Student: The target is a DUF2237 domain-containing protein from Pseudomonadota: MCYEKNALNVLETKLQPCSINPLTGFYRDGYCKTFNNDVGQHIICSEMNQAFLDFSKTRGNDLITAVPEYNFRGLTPGDRWCLCADRWIEAFNNNIAPTVVLESTNIKMLEKIDFNTLKKFGIEFQNLN

The starting binder is a 63-residue minibinder: VTKEELELHKFFLREGMSDALIQIIAGEVKKLGLSEEEERKLFIKKLKELKKEYLERKKKKNQ

A model of the two together, with the target as the first chain:
């Protein structure tokens, strides 16, 4: 319940890790958890594609350039990342939002977008062919 | 959430601080084992330093 706010994903099951490689999460523990000082709410596990990475860079969210001294290699298509909620919403409003891993997306994301809309981007419900 | 924190967040959405840099800073500050109040203050200080560096680079590029 509210006691375990980082416990559940948007499917109301146990929050799964988003990515260990690249290592993501507000405190870089692999999970899309949020905390009081995470104003951006890095809670939506997004699977990168080139179009989104390019769009995001033009909007000031450069996820491509490496920061080797902190073990961040830059993202490439297929990588998963705990994206700032407002960044995903911006991309959604521009028709370029990336695929979402719903099992790894914090249930708190539903405060920003309804489940039926978010579900359409979920890798779990997209065509598996 | 203070007015200052909200304004920093809005600045980064508009002008460009990546999720990667924010997560790097938060992770490094967390490792210091500070009290919640001290952690929050240091995190905000680091974000302000990055904002200042960004603005200085933007000024030099326009020169």
């Amino acid at each position: 319940m509210c006691y375990e706010k980082n416990a559940l994903n948007v499917l109301e099951t146990k929050l799964q890790p988003c990515s260990i490689n690249p290592l993501t999460g507000f405190y870089r523990d692999g999970y899309c958890k949020t905390f009081n000082n995470d104003v951006g709410q890095h809670i939506i596990c997004s699977e990168m594609n080139q179009a989104f990475l390019d769009f995001s860079k033009t909007r000031g969210n450069d996820l491509i350039t490496a920061v080797p001294e902190y073990n961040f290699r830059g993202l490439t298509p297929g990588d998963r990342w705990c994206l700032c909620a407002d960044r995903w919403i911006e991309a959604f409003n521009n028709n370029i939002a990336p695929t979402v891993v719903l099992e790894s997306t914090n249930i708190k994301m539903l405060e920003k977008i309804d489940f039926n809309t978010l579900k359409k981007f979920g890798i779990e419900f997209q065509n598996l062919n | 959430v203070t007015k200052e924190e909200l304004e920093l967040h809005k600045f980064f959405l508009r002008e460009g601080m990546s999720d990667a840099l924010i997560q790097i800073i938060a992770g490094e500050v967390k490792k210091l084992g500070l009290s919640e109040e001290e952690e929050r203050k240091l995190f905000i200080k680091k974000l302000k330093e990055l904002k200042k560096e960004y603005l200085e680079r933007k000024k030099k590029k326009n020169q």

Where do they meet?

Tutor: The binder's first two helices and their connecting loop, with part of the third helix, face a site made mostly of loops. It includes the target's Phe26, Tyr27, Asn37, Val39 and Asn61, with Trp81 on a strand and Asp86 and Arg87 on a helix. Every structure and outcome here is a computed prediction, with nothing measured experimentally.

Student: What does proline in place of the binder's Val1 do?

Tutor: It is predicted to be helpful and becomes the baseline. Valine at this free end has no steady contact, and proline only grazes the target's Val39, so contacts explain little.

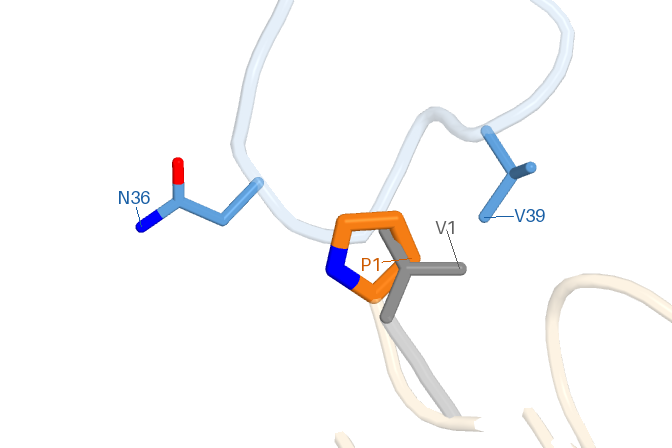
Proline (new, orange) in place of Val1 (old, gray), near the target's Asn36 and Val39 (blue). The close-ups each come from a single predicted structure, whose polar contacts are dashed; the text goes by what most predictions agree on, which may be fewer bonds.

Student: And lysine in place of Ser18, in the loop?

Tutor: That underperforms badly in silico, so serine stays. Both rest against the target's Asp62, leaving the cause unclear, though the loop may need a small side chain.

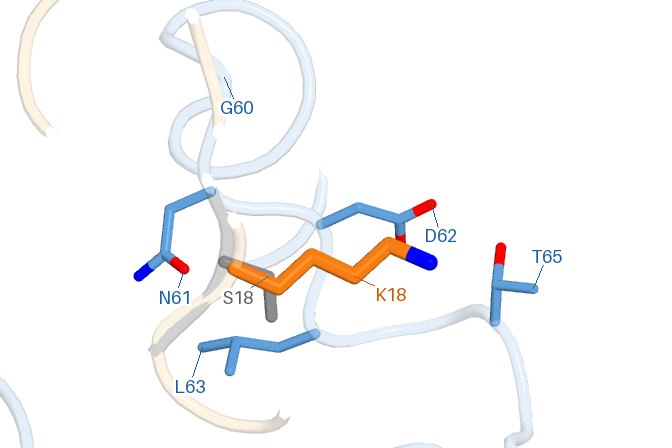
Lysine in place of Ser18, near the target's Asn61 and Asp62.

Student: What about arginine in place of Leu13, with phenylalanine in place of Ile22?

Tutor: The pair is predicted to improve binding, and both carry forward. Leucine in the first helix packs against the target's Asp86 and Arg87; arginine forms a salt bridge with Asp86, despite Arg87's like charge nearby. Phe22, like isoleucine, only brushes the target. Hydrogen bonds shift too, with the binder's Ser18 gaining one to the target's Asn61. The salt bridge is a plausible contributor, but neither change is isolated.

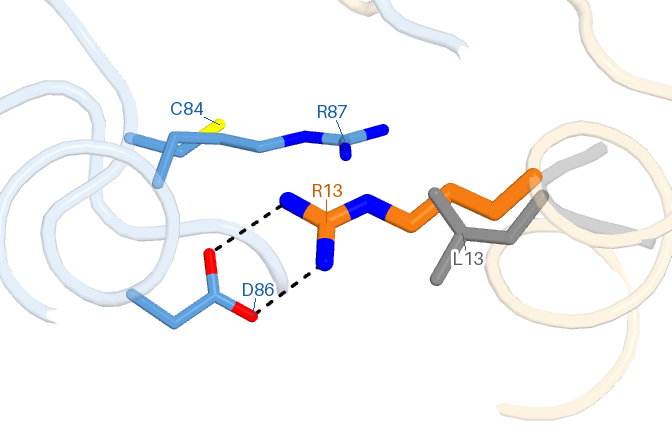
Arginine in place of Leu13, near the target's Asp86 and Arg87, with the old binder laid onto the new pose.

Student: Serine in place of Gly27, in the second helix?

Tutor: It is predicted to destabilize the complex greatly. Glycine lies lightly against the target, whereas serine presses on its Tyr27 and Arg28, and first-helix contacts disappear. Even a small side chain may crowd this spot.

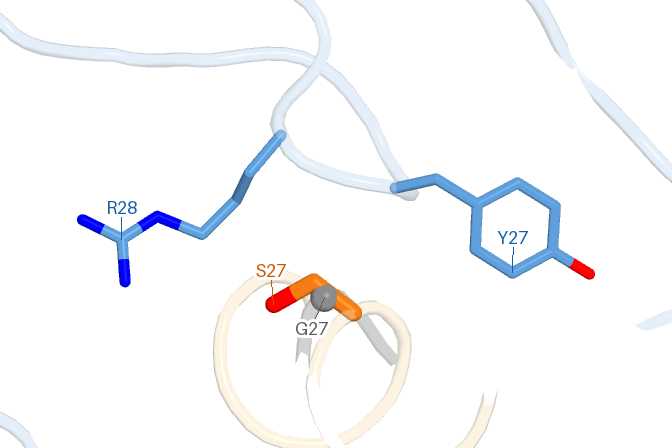
Serine in place of Gly27, near the target's Tyr27 and Arg28.

Student: How does histidine in place of Lys30 fare?

Tutor: It underperforms the baseline in silico. Both pack on the target's Tyr27, but lysine's long, flexible, charged side chain may suit that aromatic ring better.

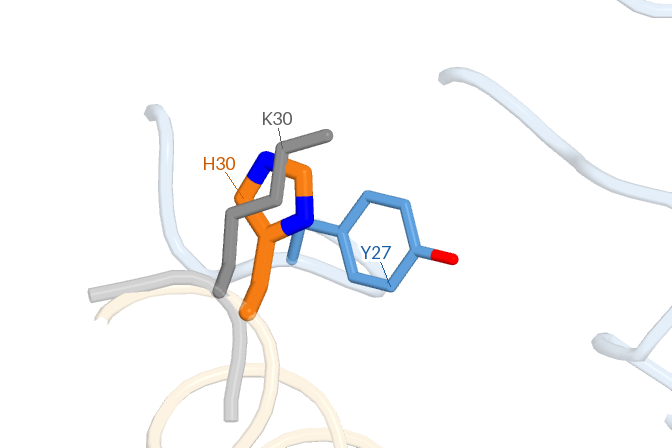
Histidine in place of Lys30, near the target's Tyr27.

Student: Glutamate in place of Gln23, with arginine in place of Ala26?

Tutor: This variant is predicted to be severely damaging, and no reliable pose emerges. In the baseline, Gln23 hydrogen-bonds to the target's Thr24 and the backbone of Gly25 and Cys82, while Ala26 nestles against Phe26 and Tyr27. Glutamate lacks the amide's hydrogen-bond donor, and arginine is far bulkier than alanine, so either could be responsible.

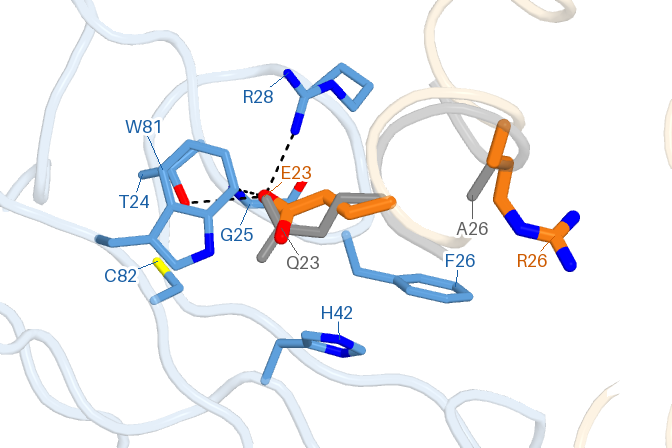
Glutamate in place of Gln23 and arginine in place of Ala26, near the target's Thr24, Phe26 and Cys82.

Student: Arginine in place of Gln23, with tyrosine in place of Leu50?

Tutor: Binding is predicted to be greatly impaired, again without a trustworthy pose. Leu50, in the third helix, has no steady target contact. Suspicion falls on losing glutamine's fit against the target's His42 and Trp81, though tyrosine could disturb the binder's fold.

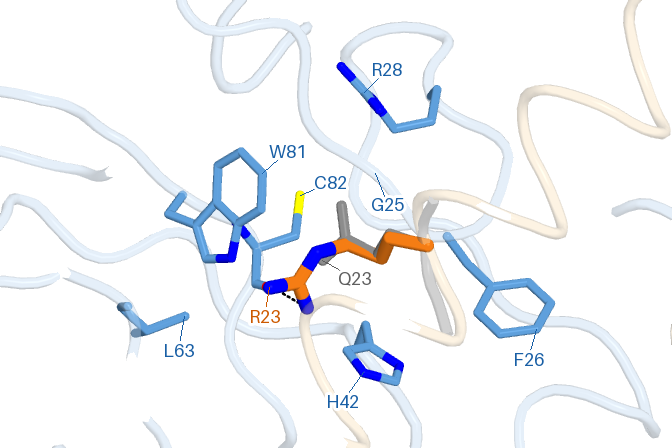
Arginine in place of Gln23, near the target's His42, Trp81 and Cys82.

Student: Methionine in place of Arg40, in the third helix?

Tutor: It is predicted to be very harmful. Arginine lies against the target's Asn36 and Asn37; with methionine, the binder's placement becomes uncertain. Those amides may prefer a polar neighbor.

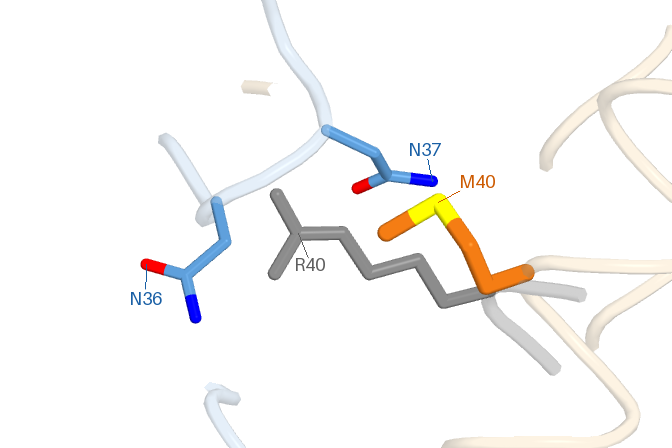
Methionine in place of Arg40, near the target's Asn36 and Asn37.

Student: Methionine in place of Arg13, with glutamate in place of Arg40?

Tutor: Together they underperform in silico. Methionine trades the salt bridge for packing on the target's Asp86 and Arg87 and a backbone hydrogen bond. Glutamate keeps contact with Asn37 but loses Asn36. Either may cost something, yet a pose survives without a positive charge at 40.

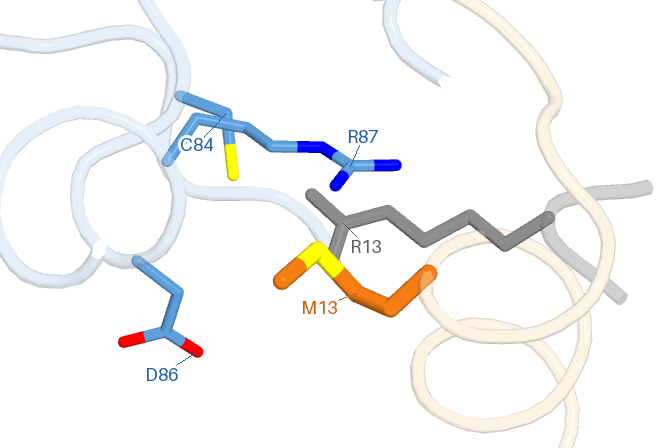
Methionine in place of Arg13, near the target's Asp86 and Arg87.

Student: Asparagine in place of His9?

Tutor: The change is predicted to impair binding sharply. Both pack on the target's Val39, and the binder's Ser18 loses its bond to Asn61. Histidine's ring may cover valine better, though the contacts hardly account for so large a drop.

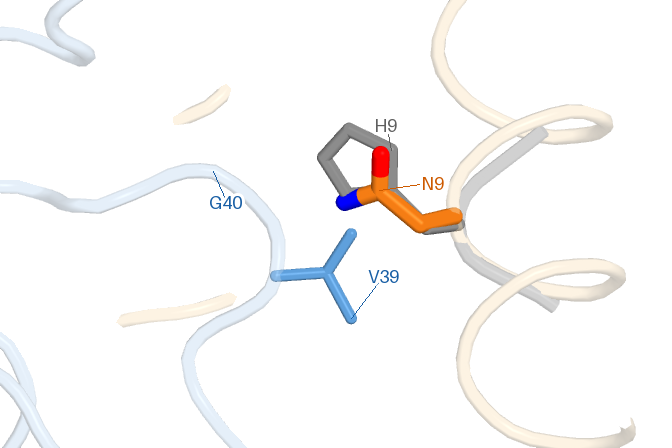
Asparagine in place of His9, near the target's Val39 and Gly40.

Student: Leucine in place of Phe43?

Tutor: That is predicted to be highly damaging. Phenylalanine packs on the target's Phe26, whereas leucine meets Asn37 instead, and the Arg13 salt bridge disappears. The aromatic pairing probably helps seat the binder.

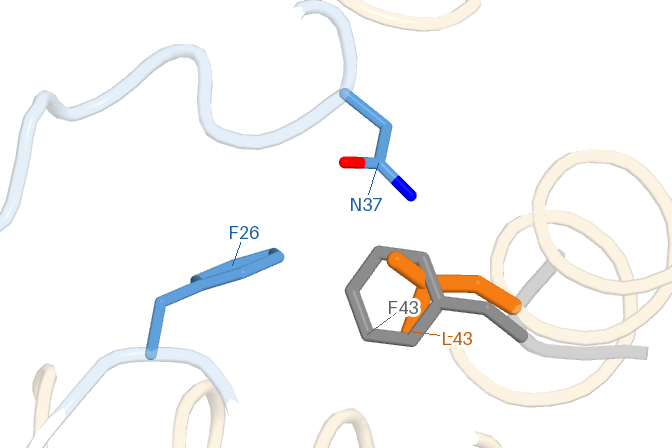
Leucine in place of Phe43, near the target's Phe26 and Asn37.

Student: Aspartate in place of Glu5?

Tutor: In silico, it underperforms by a wide margin. Glutamate reaches the target's Asn37; aspartate, one carbon shorter, merely skims Val39. The Arg13 salt bridge and Ser18 hydrogen bonds also go. With charge unchanged, length or aspartate's weaker helix preference may matter.

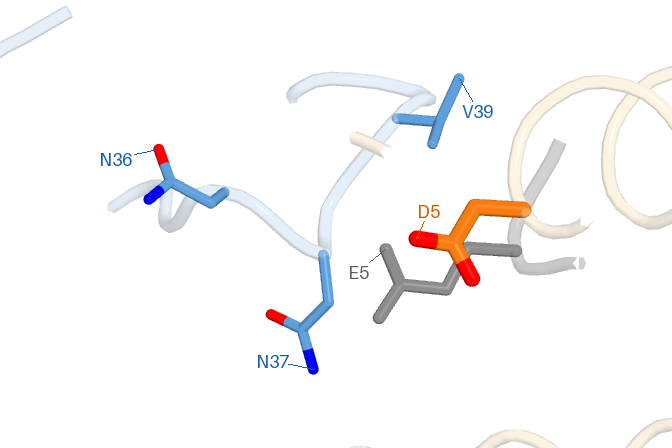
Aspartate in place of Glu5, near the target's Asn37 and Val39.

Student: Tyrosine in place of Lys30?

Tutor: It is predicted to destabilize the complex strongly. Tyrosine still packs on the target's Tyr27, but the binder's Ala26 loses that contact. The bulky ring may nudge the helix aside.

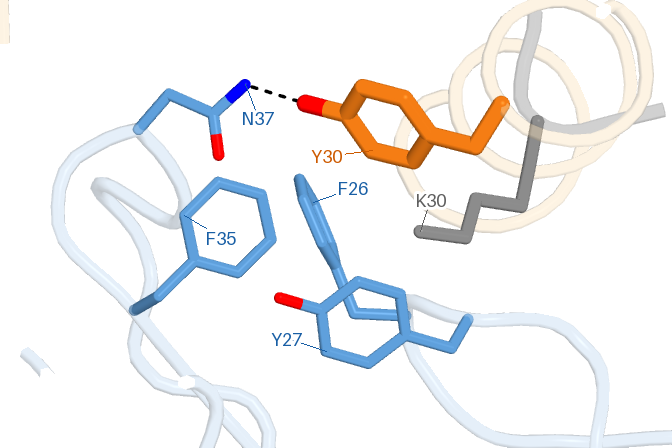
Tyrosine in place of Lys30, near the target's Phe26 and Tyr27.

Student: Histidine in place of Lys30, with glutamate in place of Leu55?

Tutor: The combination is predicted to be very harmful, more so than histidine alone. His30 keeps the contact with the target's Tyr27, and neither residue at 55 steadily touches the target. Glutamate's apparent extra cost may arise within the binder.

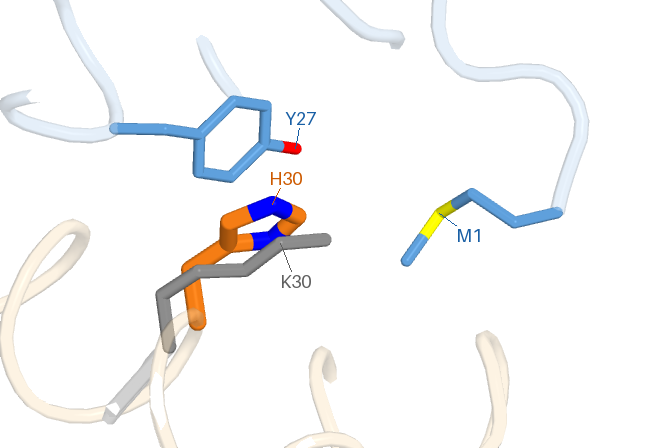
Histidine in place of Lys30, near the target's Met1 and Tyr27.

Student: Tryptophan in place of Phe22, with serine in place of Phe43?

Tutor: These underperform heavily in silico. Tryptophan, like phenylalanine before it, only grazes the target, while Ser43 gives up the packing on the target's Phe26. That echoes leucine at 43, though tryptophan may share the blame.

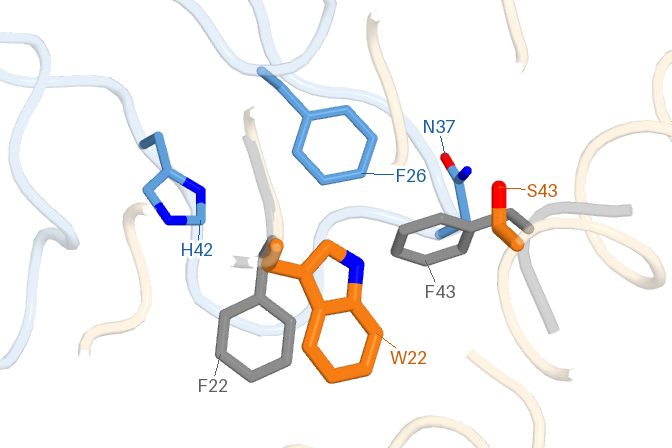
Tryptophan in place of Phe22 and serine in place of Phe43, near the target's Phe26, Asn37 and His42.

Student: Valine in place of both Leu6 and Met17?

Tutor: The pair is predicted to be advantageous and becomes the baseline. Position 6 still packs on the target's Val39, a natural hydrophobic partner, and 17 still brushes Gly60. These contacts reveal neither why the variant gains nor which change matters.

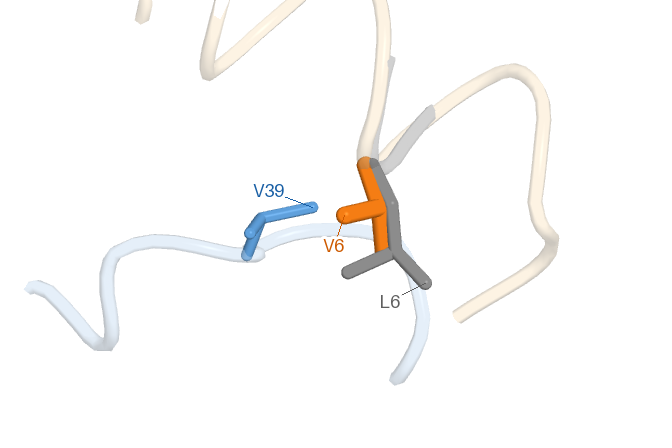
Valine in place of Leu6, near the target's Val39.

Student: Leucine in place of Glu5, with histidine in place of Lys30?

Tutor: They are predicted to impair binding. Contacts with the target's Asn37 and Tyr27 persist, while the binder's Arg40 loses Asn36. Histidine alone also sets back the earlier baseline, so leucine's own effect is uncertain.

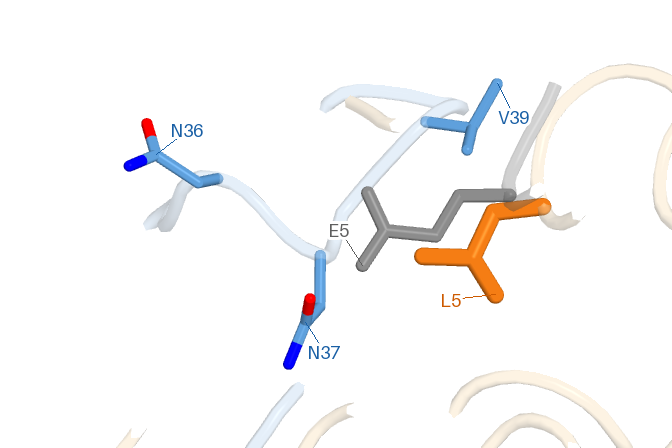
Leucine in place of Glu5, near the target's Asn36, Asn37 and Val39.

Student: Which design comes out best overall?

Tutor: The one carrying Pro1, Val6, Arg13, Val17 and Phe22, which far outperforms the start in silico and has a confidently predicted interface: PTKEEVELHKFFRREGVSDALFQIIAGEVKKLGLSEEEERKLFIKKLKELKKEYLERKKKKNQ

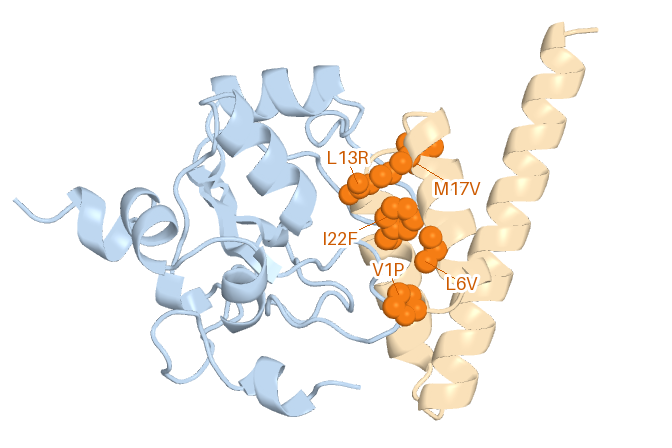
The final complex, with the target pale blue, the binder pale orange and side chains that differ from the start as orange spheres.

Student: So what does this target want from a binder?

Tutor: The predictions favor glutamine at binder position 23, hydrogen-bonding to the target's Thr24, Gly25 and Cys82, although it is never changed alone. Around the target's Phe26 and Tyr27, they favor glycine at 27, flexible lysine at 30, aromatic phenylalanine at 43 and probably small alanine at 26.

Near the target's Asn36 and Asn37, they favor long polar side chains, Glu5 and Arg40, with Val6 and His9 covering its Val39. The best design also pairs Arg13 with the target's Asp86 and Asp19 with its Arg87, while small, polar Ser18 hydrogen-bonds to its Asn61 and Asp62.

They argue against bulk at 18 or 27, rings at 30, smaller side chains at 9 or 43, aspartate at 5, methionine at 40 and, less certainly, charge at 23 or 55.